Substitutions in a nanobody against the trigger factor FKBP-type domain

The target is the FKBP-type PPIase domain of trigger factor from Methylobacterium radiotolerans.

Target sequence: GDRVTIDFVGRIDGEEFQGGKGEGIDLELGSGSFIPGFEDQLVGAKVGDKRLVKVTFPESYGAEHLAGKDAEFDVTVTKIQAAGEA

Starting nanobody, numbered sequentially along the chain: QVQLVESGGGLVQAGGSLRLSCAASGRTIRAFDMGWYRQAPGKQRELVAAIDRGGRTGYGDFVKGRFTISRGNAKNTVYLQMNSLSVEDTAVYYCAASSIYLADHGHFLESIMQYWGQGTQVTVSS

A model of the two together, with the target as the first chain:
Amino acid sequence: GDRVTIDFVGRIDGEEFQGGKGEGIDLELGSGSFIPGFEDQLVGAKVGDKRLVKVTFPESYGAEHLAGKDAEFDVTVTKIQAAGEA
Amino acid sequence: QVQLVESGGGLVQAGGSLRLSCAASGRTIRAFDMGWYRQAPGKQRELVAAIDRGGRTGYGDFVKGRFTISRGNAKNTVYLQMNSLSVEDTAVYYCAASSIYLADHGHFLESIMQYWGQGTQVTVSS
């Protein structure tokens, strides 16, 4: 899949949480490495797009205080590299 | 914001041991998943060892029980004990940290690492 660079702020019940914010984070769409549902909601994004990404942390998540929680991430796409580009 | 400085690299004979240190400043390492990565000339950077905020560890397949990652929270430092070194372990070793909660299923993801050290060279001679 395409590689995107994002900024994001995550919230649970409207409140920002520790570790829910990042800037300049690269991810490969379709890699399966991120919380289920996160990557899918960025498919088709264009540079400058802002998306509200809604996910649930798995019940088995290693950070116990997040396990099973519904989170919303305000995501800004800052860069896109098509699949196969370096 | 955290700054990471690696030390302990150098020249070592095959079969020898080396302990790498990654000293952190700015924030406590308790707030971060921490990892060691390495890159040999002409190769992709690869995971050596990682330790998450809860103490769970993971190692690259090539480690084969020879290396151990640990936290020294009192010294705000992460260590990599490397034993039974071989020529194939020659590389620049990097310390990395992430406070981000975005990885799934206990993955130790290079792509979410936020902070990187400058690297320390390890050279293993026969």

All structures and binding effects described here are computed predictions rather than measurements.

The first trial makes Y101->S in the nanobody's CDR3, and the variant is predicted to bind more weakly than the start. The tyrosine lies against target Q18, G19, Y61, A63, H65 and L66, and shares a backbone hydrogen bond with G19. With serine the nanobody cannot be placed reliably, perhaps because so small a side chain leaves these loops uncovered.

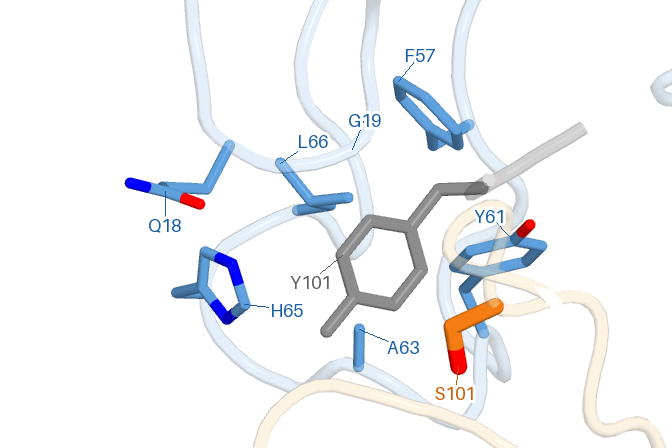
Y101->S overlaid on the earlier pose, with the old side chain gray, the new one orange, and target residues including G19, Y61 and L66 blue. Only one of the repeated predictions is pictured each time, with dashes for its possible hydrogen bonds; the description keeps to bonds found in a majority of the models.

Pairing R56->F with Y101->L leaves predicted binding about the same. Neither residue at CDR2 position 56 engages the target steadily. L101 keeps the backbone bond and still covers target G19, Y61, A63 and L66, though not Q18 or H65, so an aliphatic group seems adequate here. Nanobody R53 now reaches target A63, while I100 leaves target F8. The start remains the current lead.

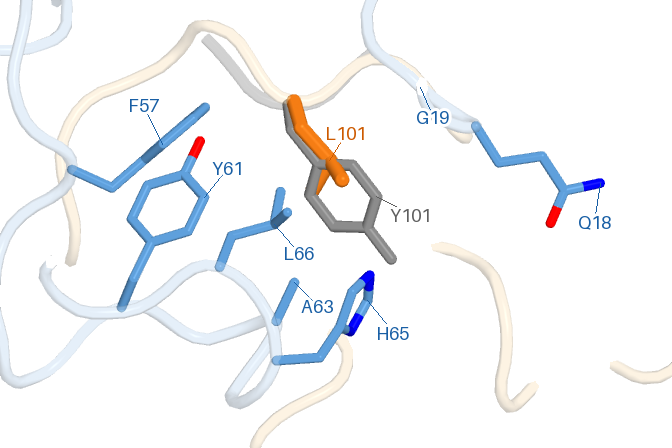
Y101->L among target Q18, G19, Y61, A63, H65 and L66.

D104->W with S111->R underperforms in silico. D104 pairs its backbone with target S33 and rests against F34 and P36, whereas S111 only grazes target I25, D26 and F34. Both replacements are bulky, but without a dependable model of the complex neither can be singled out.

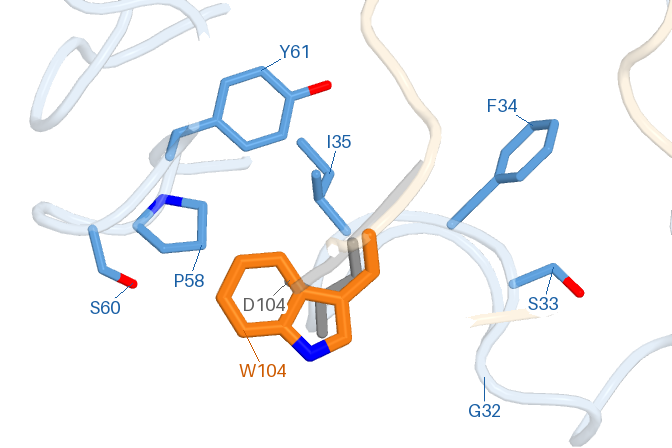
D104->W near target G32, S33, F34 and Y61.

The calculation disfavors Y101->L combined with D104->P, and no binding mode is well defined. Since L101 is tolerated in the earlier pairing, proline is the likelier cause. It lacks an amide hydrogen and restricts the backbone just where the loop bonds to target S33.

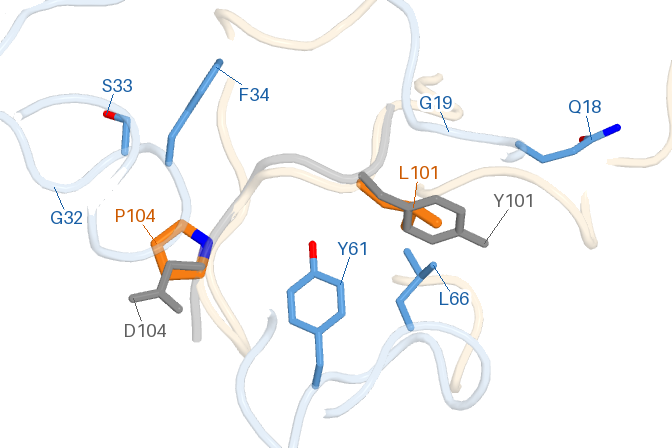
Y101->L and D104->P with target G19, S33, F34 and Y61.

With S99->E alone, the nanobody is predicted to bind more tightly. The serine merely brushes target G19, while the longer glutamate hydrogen-bonds to target Q18. A carboxylate is a good partner for a glutamine amide, which plausibly explains the gain. This variant becomes the current lead.

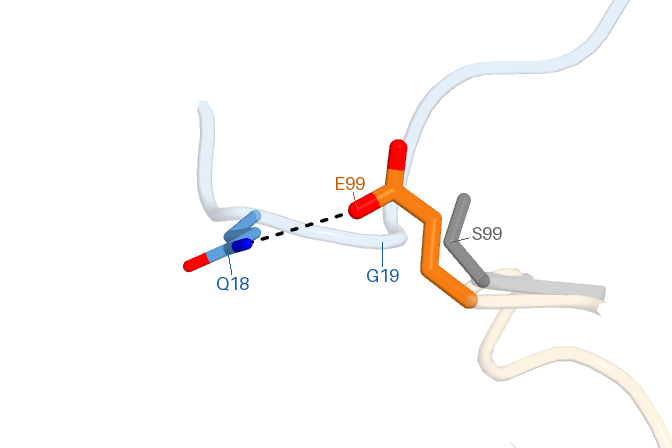
S99->E beside target Q18 and G19.

Adding Y101->W and D104->N improves the modelled interface, and both are carried forward. W101 retains the bond to target G19 and lies over G19, Y61, A63 and L66, giving up Q18, F57 and H65. N104 keeps the backbone bond to target S33 and the contact with F34, trades P36 for I35, and gains a bond to the G32 backbone, perhaps because an amide can donate hydrogen bonds that a carboxylate cannot. Nanobody L102 also gains a backbone bond to target Y61, and I112 regains contact with target F34. The two substitutions' shares cannot be separated.

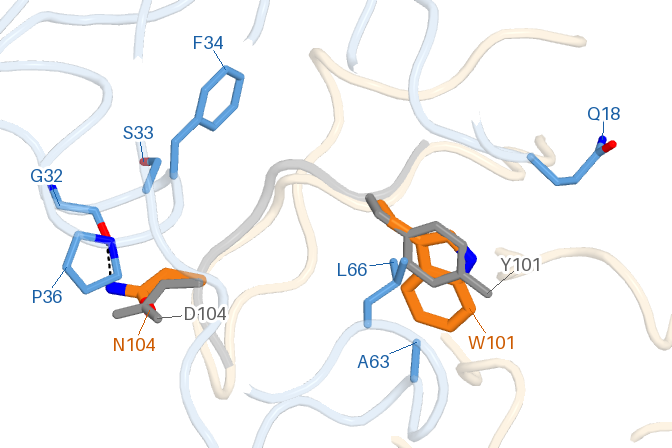
Y101->W and N104 in place of D104, with target G32, S33, F34, A63 and L66.

W101->L together with A103->G is predicted to bind much more weakly. The contacts do not explain it: both positions keep their partners, including the bond from the 103 backbone to target Y61, and contacts even appear elsewhere with target G32, S33 and S60. Leucine may bury less surface, or glycine may loosen the loop.

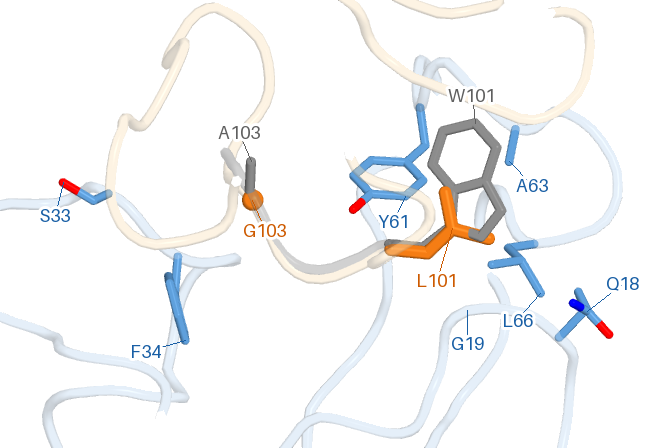
W101->L and A103->G near target G19, F34, Y61 and L66.

The next trial, R27->Y with H107->D, is disfavored by the calculation. In CDR1, position 27 loses a glancing contact with target Q18. H107 rests on target S33, whereas aspartate only skims G32 and S33, so the cost may lie in thinner contact at either site.

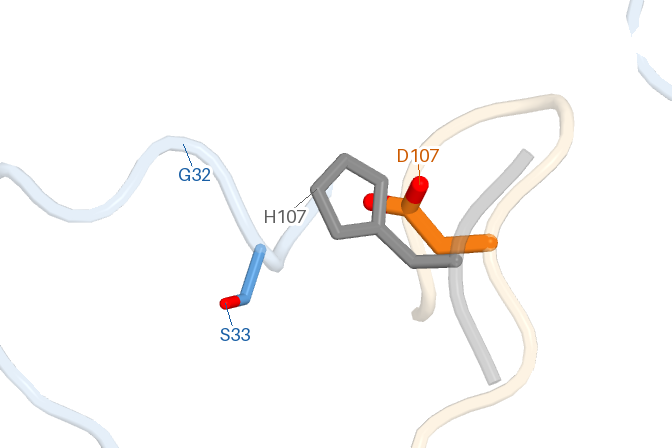
H107->D next to target G32 and S33.

When R27->N accompanies S111->N, the modelled interface deteriorates. In the current lead, S111 both sits against target D26 and bonds to its backbone; asparagine keeps only the bond. N27 makes no steady contact, and the bond from nanobody E99 to target Q18 disappears, which suggests that R27 might help position the glutamate.

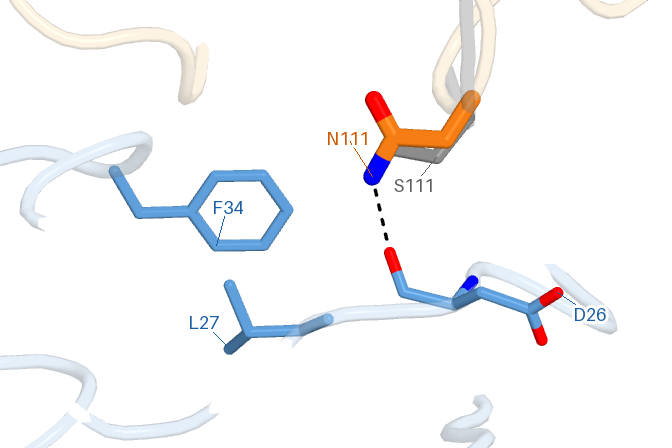
S111->N with target D26, L27 and F34.

L102->R plus A103->R underperforms by a wide margin in silico, with no trustworthy placement on the target. L102 normally fills a hydrophobic pocket of target F8, F34, I35, F38 and F73, its backbone bonded to I35 and Y61. Burying a charge there is probably costly, though R103 may contribute too.

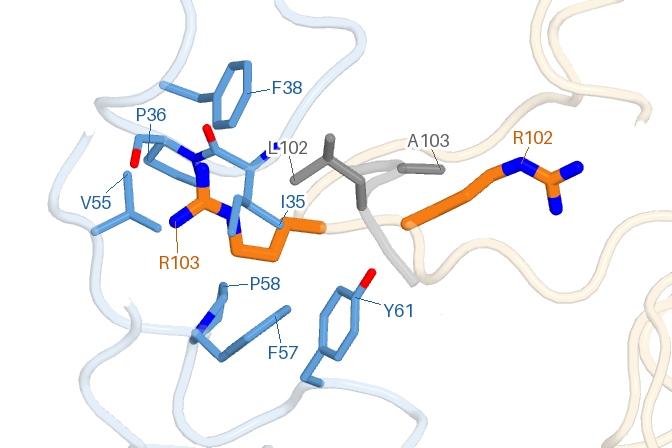
L102->R and A103->R overlaid on the earlier pose, near target I35, F38 and Y61.

A103->F with H105->N is strongly disfavored by the calculation. F103 keeps its backbone bond to target Y61 and now touches target F34, but nanobody N104 and L109 both lose F34, and N104 also loses target I35 while gaining a bond to the F34 backbone. The new ring may be displacing its neighbors. Meanwhile N105 stays against target Y61 but exchanges histidine's bond and packing at S60 for bonds to the S60 and G62 backbones, which could also matter.

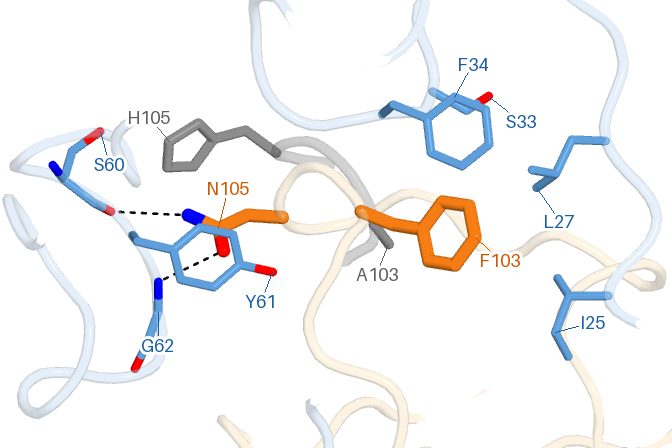
A103->F and H105->N with target F34, S60, Y61 and G62.

Making L102->S and S111->F gives much weaker predicted binding, and the bound arrangement becomes uncertain. Serine would leave the hydrophobic pocket largely empty, while phenylalanine puts bulk where a small polar residue meets target D26.

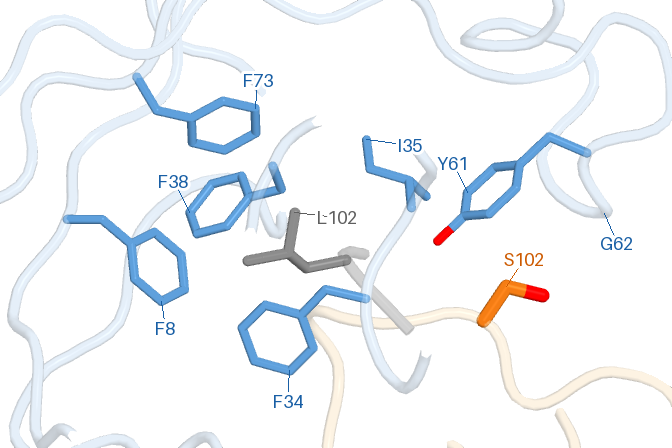
L102->S overlaid on the earlier pose, among target F8, F34, I35, F38 and F73.

A31->D with I112->L outperforms the current lead in silico, so both are kept. CDR1 position 31 has no steady partner before or after, and L112 leans on target F34 as isoleucine does. Leucine's shape may suit the ring better, but the contacts leave the gain unexplained.

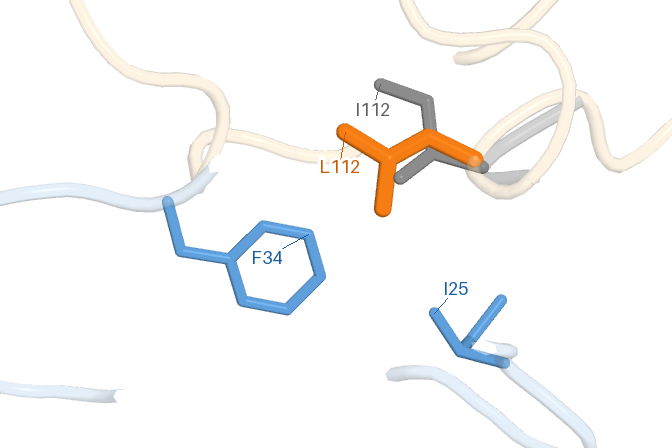
I112->L beside target I25 and F34.

With L102->N and S111->P, the modelled interface deteriorates sharply and no clear binding mode emerges. Asparagine is close to leucine in size, but would bring a polar amide into a greasy pocket. Proline may separately disturb the loop at target D26.

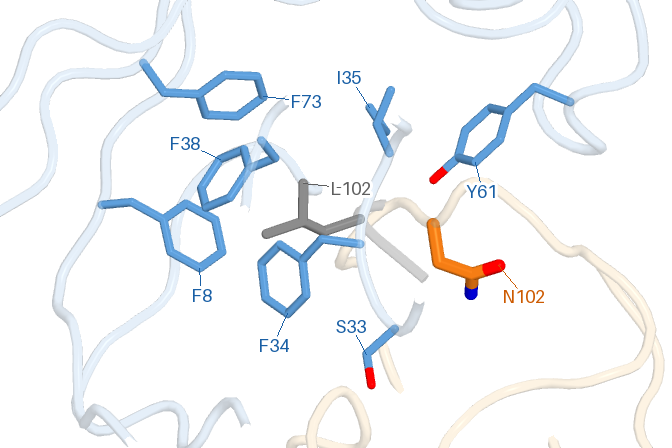
L102->N among target F8, F34, I35, F38 and F73.

L102->Y paired with A103->R is predicted to bind far more weakly, and its position on the target is unresolved. Tyrosine may fit the leucine pocket poorly, or arginine may be too large for the alanine's place by target Y61.

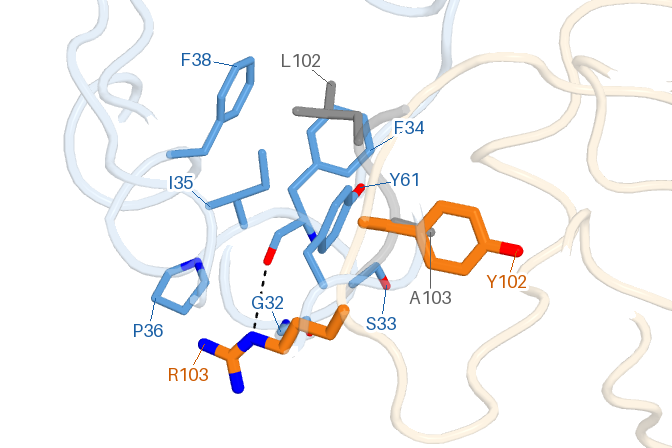
L102->Y and A103->R near target F34, I35, F38 and Y61.

S111->T and Q114->P together underperform heavily in silico, yielding no reliable complex. Q114 makes only marginal contact with target K21, so proline would more likely act by distorting the base of CDR3. Threonine keeps a hydroxyl, but its branch could crowd target D26.

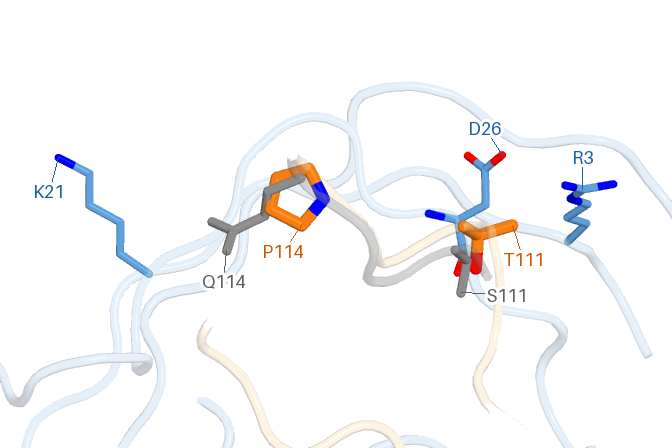
S111->T and Q114->P overlaid on the earlier pose, with target R3, K21 and D26.

For R27->H with E99->Y, predicted binding is much weaker. Y99 settles against target G19 and forfeits the hydrogen bond to Q18, while H27 loses arginine's light touch on that same glutamine. This fits the benefit of E99 alone, although R27 changes too.

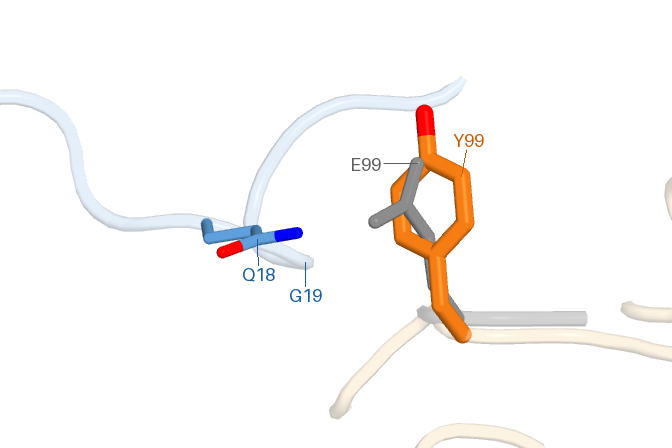
E99->Y beside target Q18 and G19.

L102->W with A103->H is heavily disfavored by the calculation, which finds no convincing way to seat the nanobody. Both side chains grow considerably, and may keep the loop backbone from reaching target I35 and Y61.

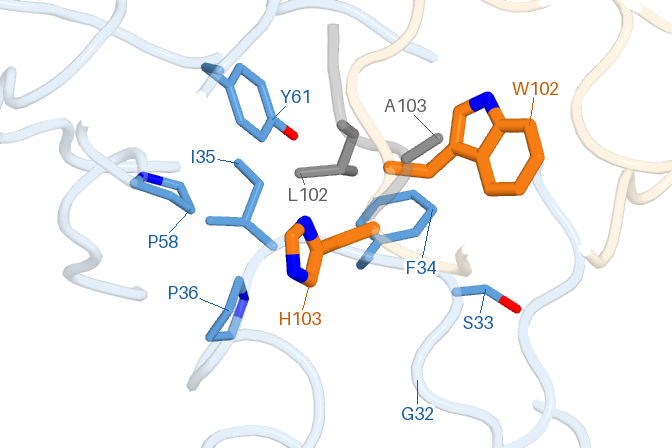
L102->W and A103->H near target F34, I35, P36 and Y61.

M34->I in the nanobody's CDR1 makes no appreciable difference in silico. Neither side chain has a steady target contact, and the current lead keeps its methionine.

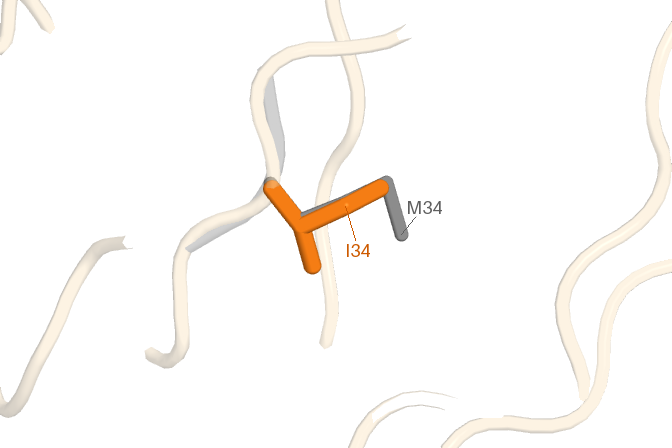
M34->I, with no target residue close enough to be drawn.

The best design of the series carries S99->E, Y101->W, D104->N, A31->D and I112->L. It is predicted to bind far more tightly than the start, with moderate confidence in the modelled interface.

Final nanobody: QVQLVESGGGLVQAGGSLRLSCAASGRTIRDFDMGWYRQAPGKQRELVAAIDRGGRTGYGDFVKGRFTISRGNAKNTVYLQMNSLSVEDTAVYYCAASEIWLANHGHFLESLMQYWGQGTQVTVSS

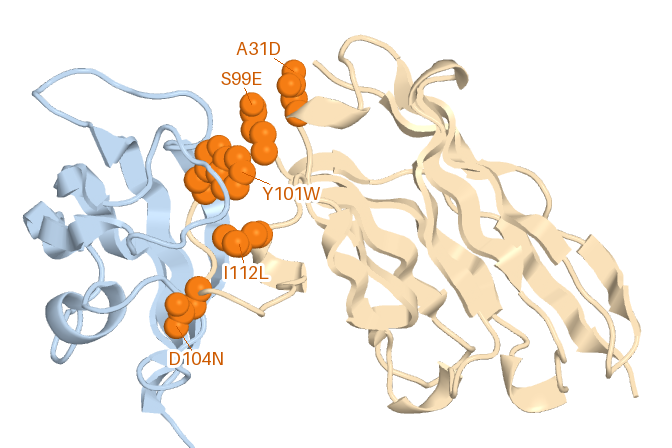
The final complex, with the target pale blue, the nanobody pale orange, and side chains that differ from the start as orange spheres.

The predictions favor an interface carried by CDR3. At its center, L102 occupies the pocket of target F8, F34, I35, F38 and F73, with a small alanine following at 103. Position 101 suits a large hydrophobic side chain over target G19, Y61, A63 and L66, tryptophan in the best design. Aliphatic residues cover the neighboring surface: I100 on target F8 and I25, and L109 and L112 on target F34.

Around that core, the calculations favor polar partners: E99 for target Q18, N104 for the target backbone at G32 and S33, H107 against target S33, and S111 at target D26. Only E99 has its benefit isolated by a single substitution. The predictions argue against serine at 101, polar, charged or aromatic residues at 102, glycine or bulk at 103, proline at 104, 111 or 114, and replacing R27, although all but the first of these cautions rest on paired substitutions.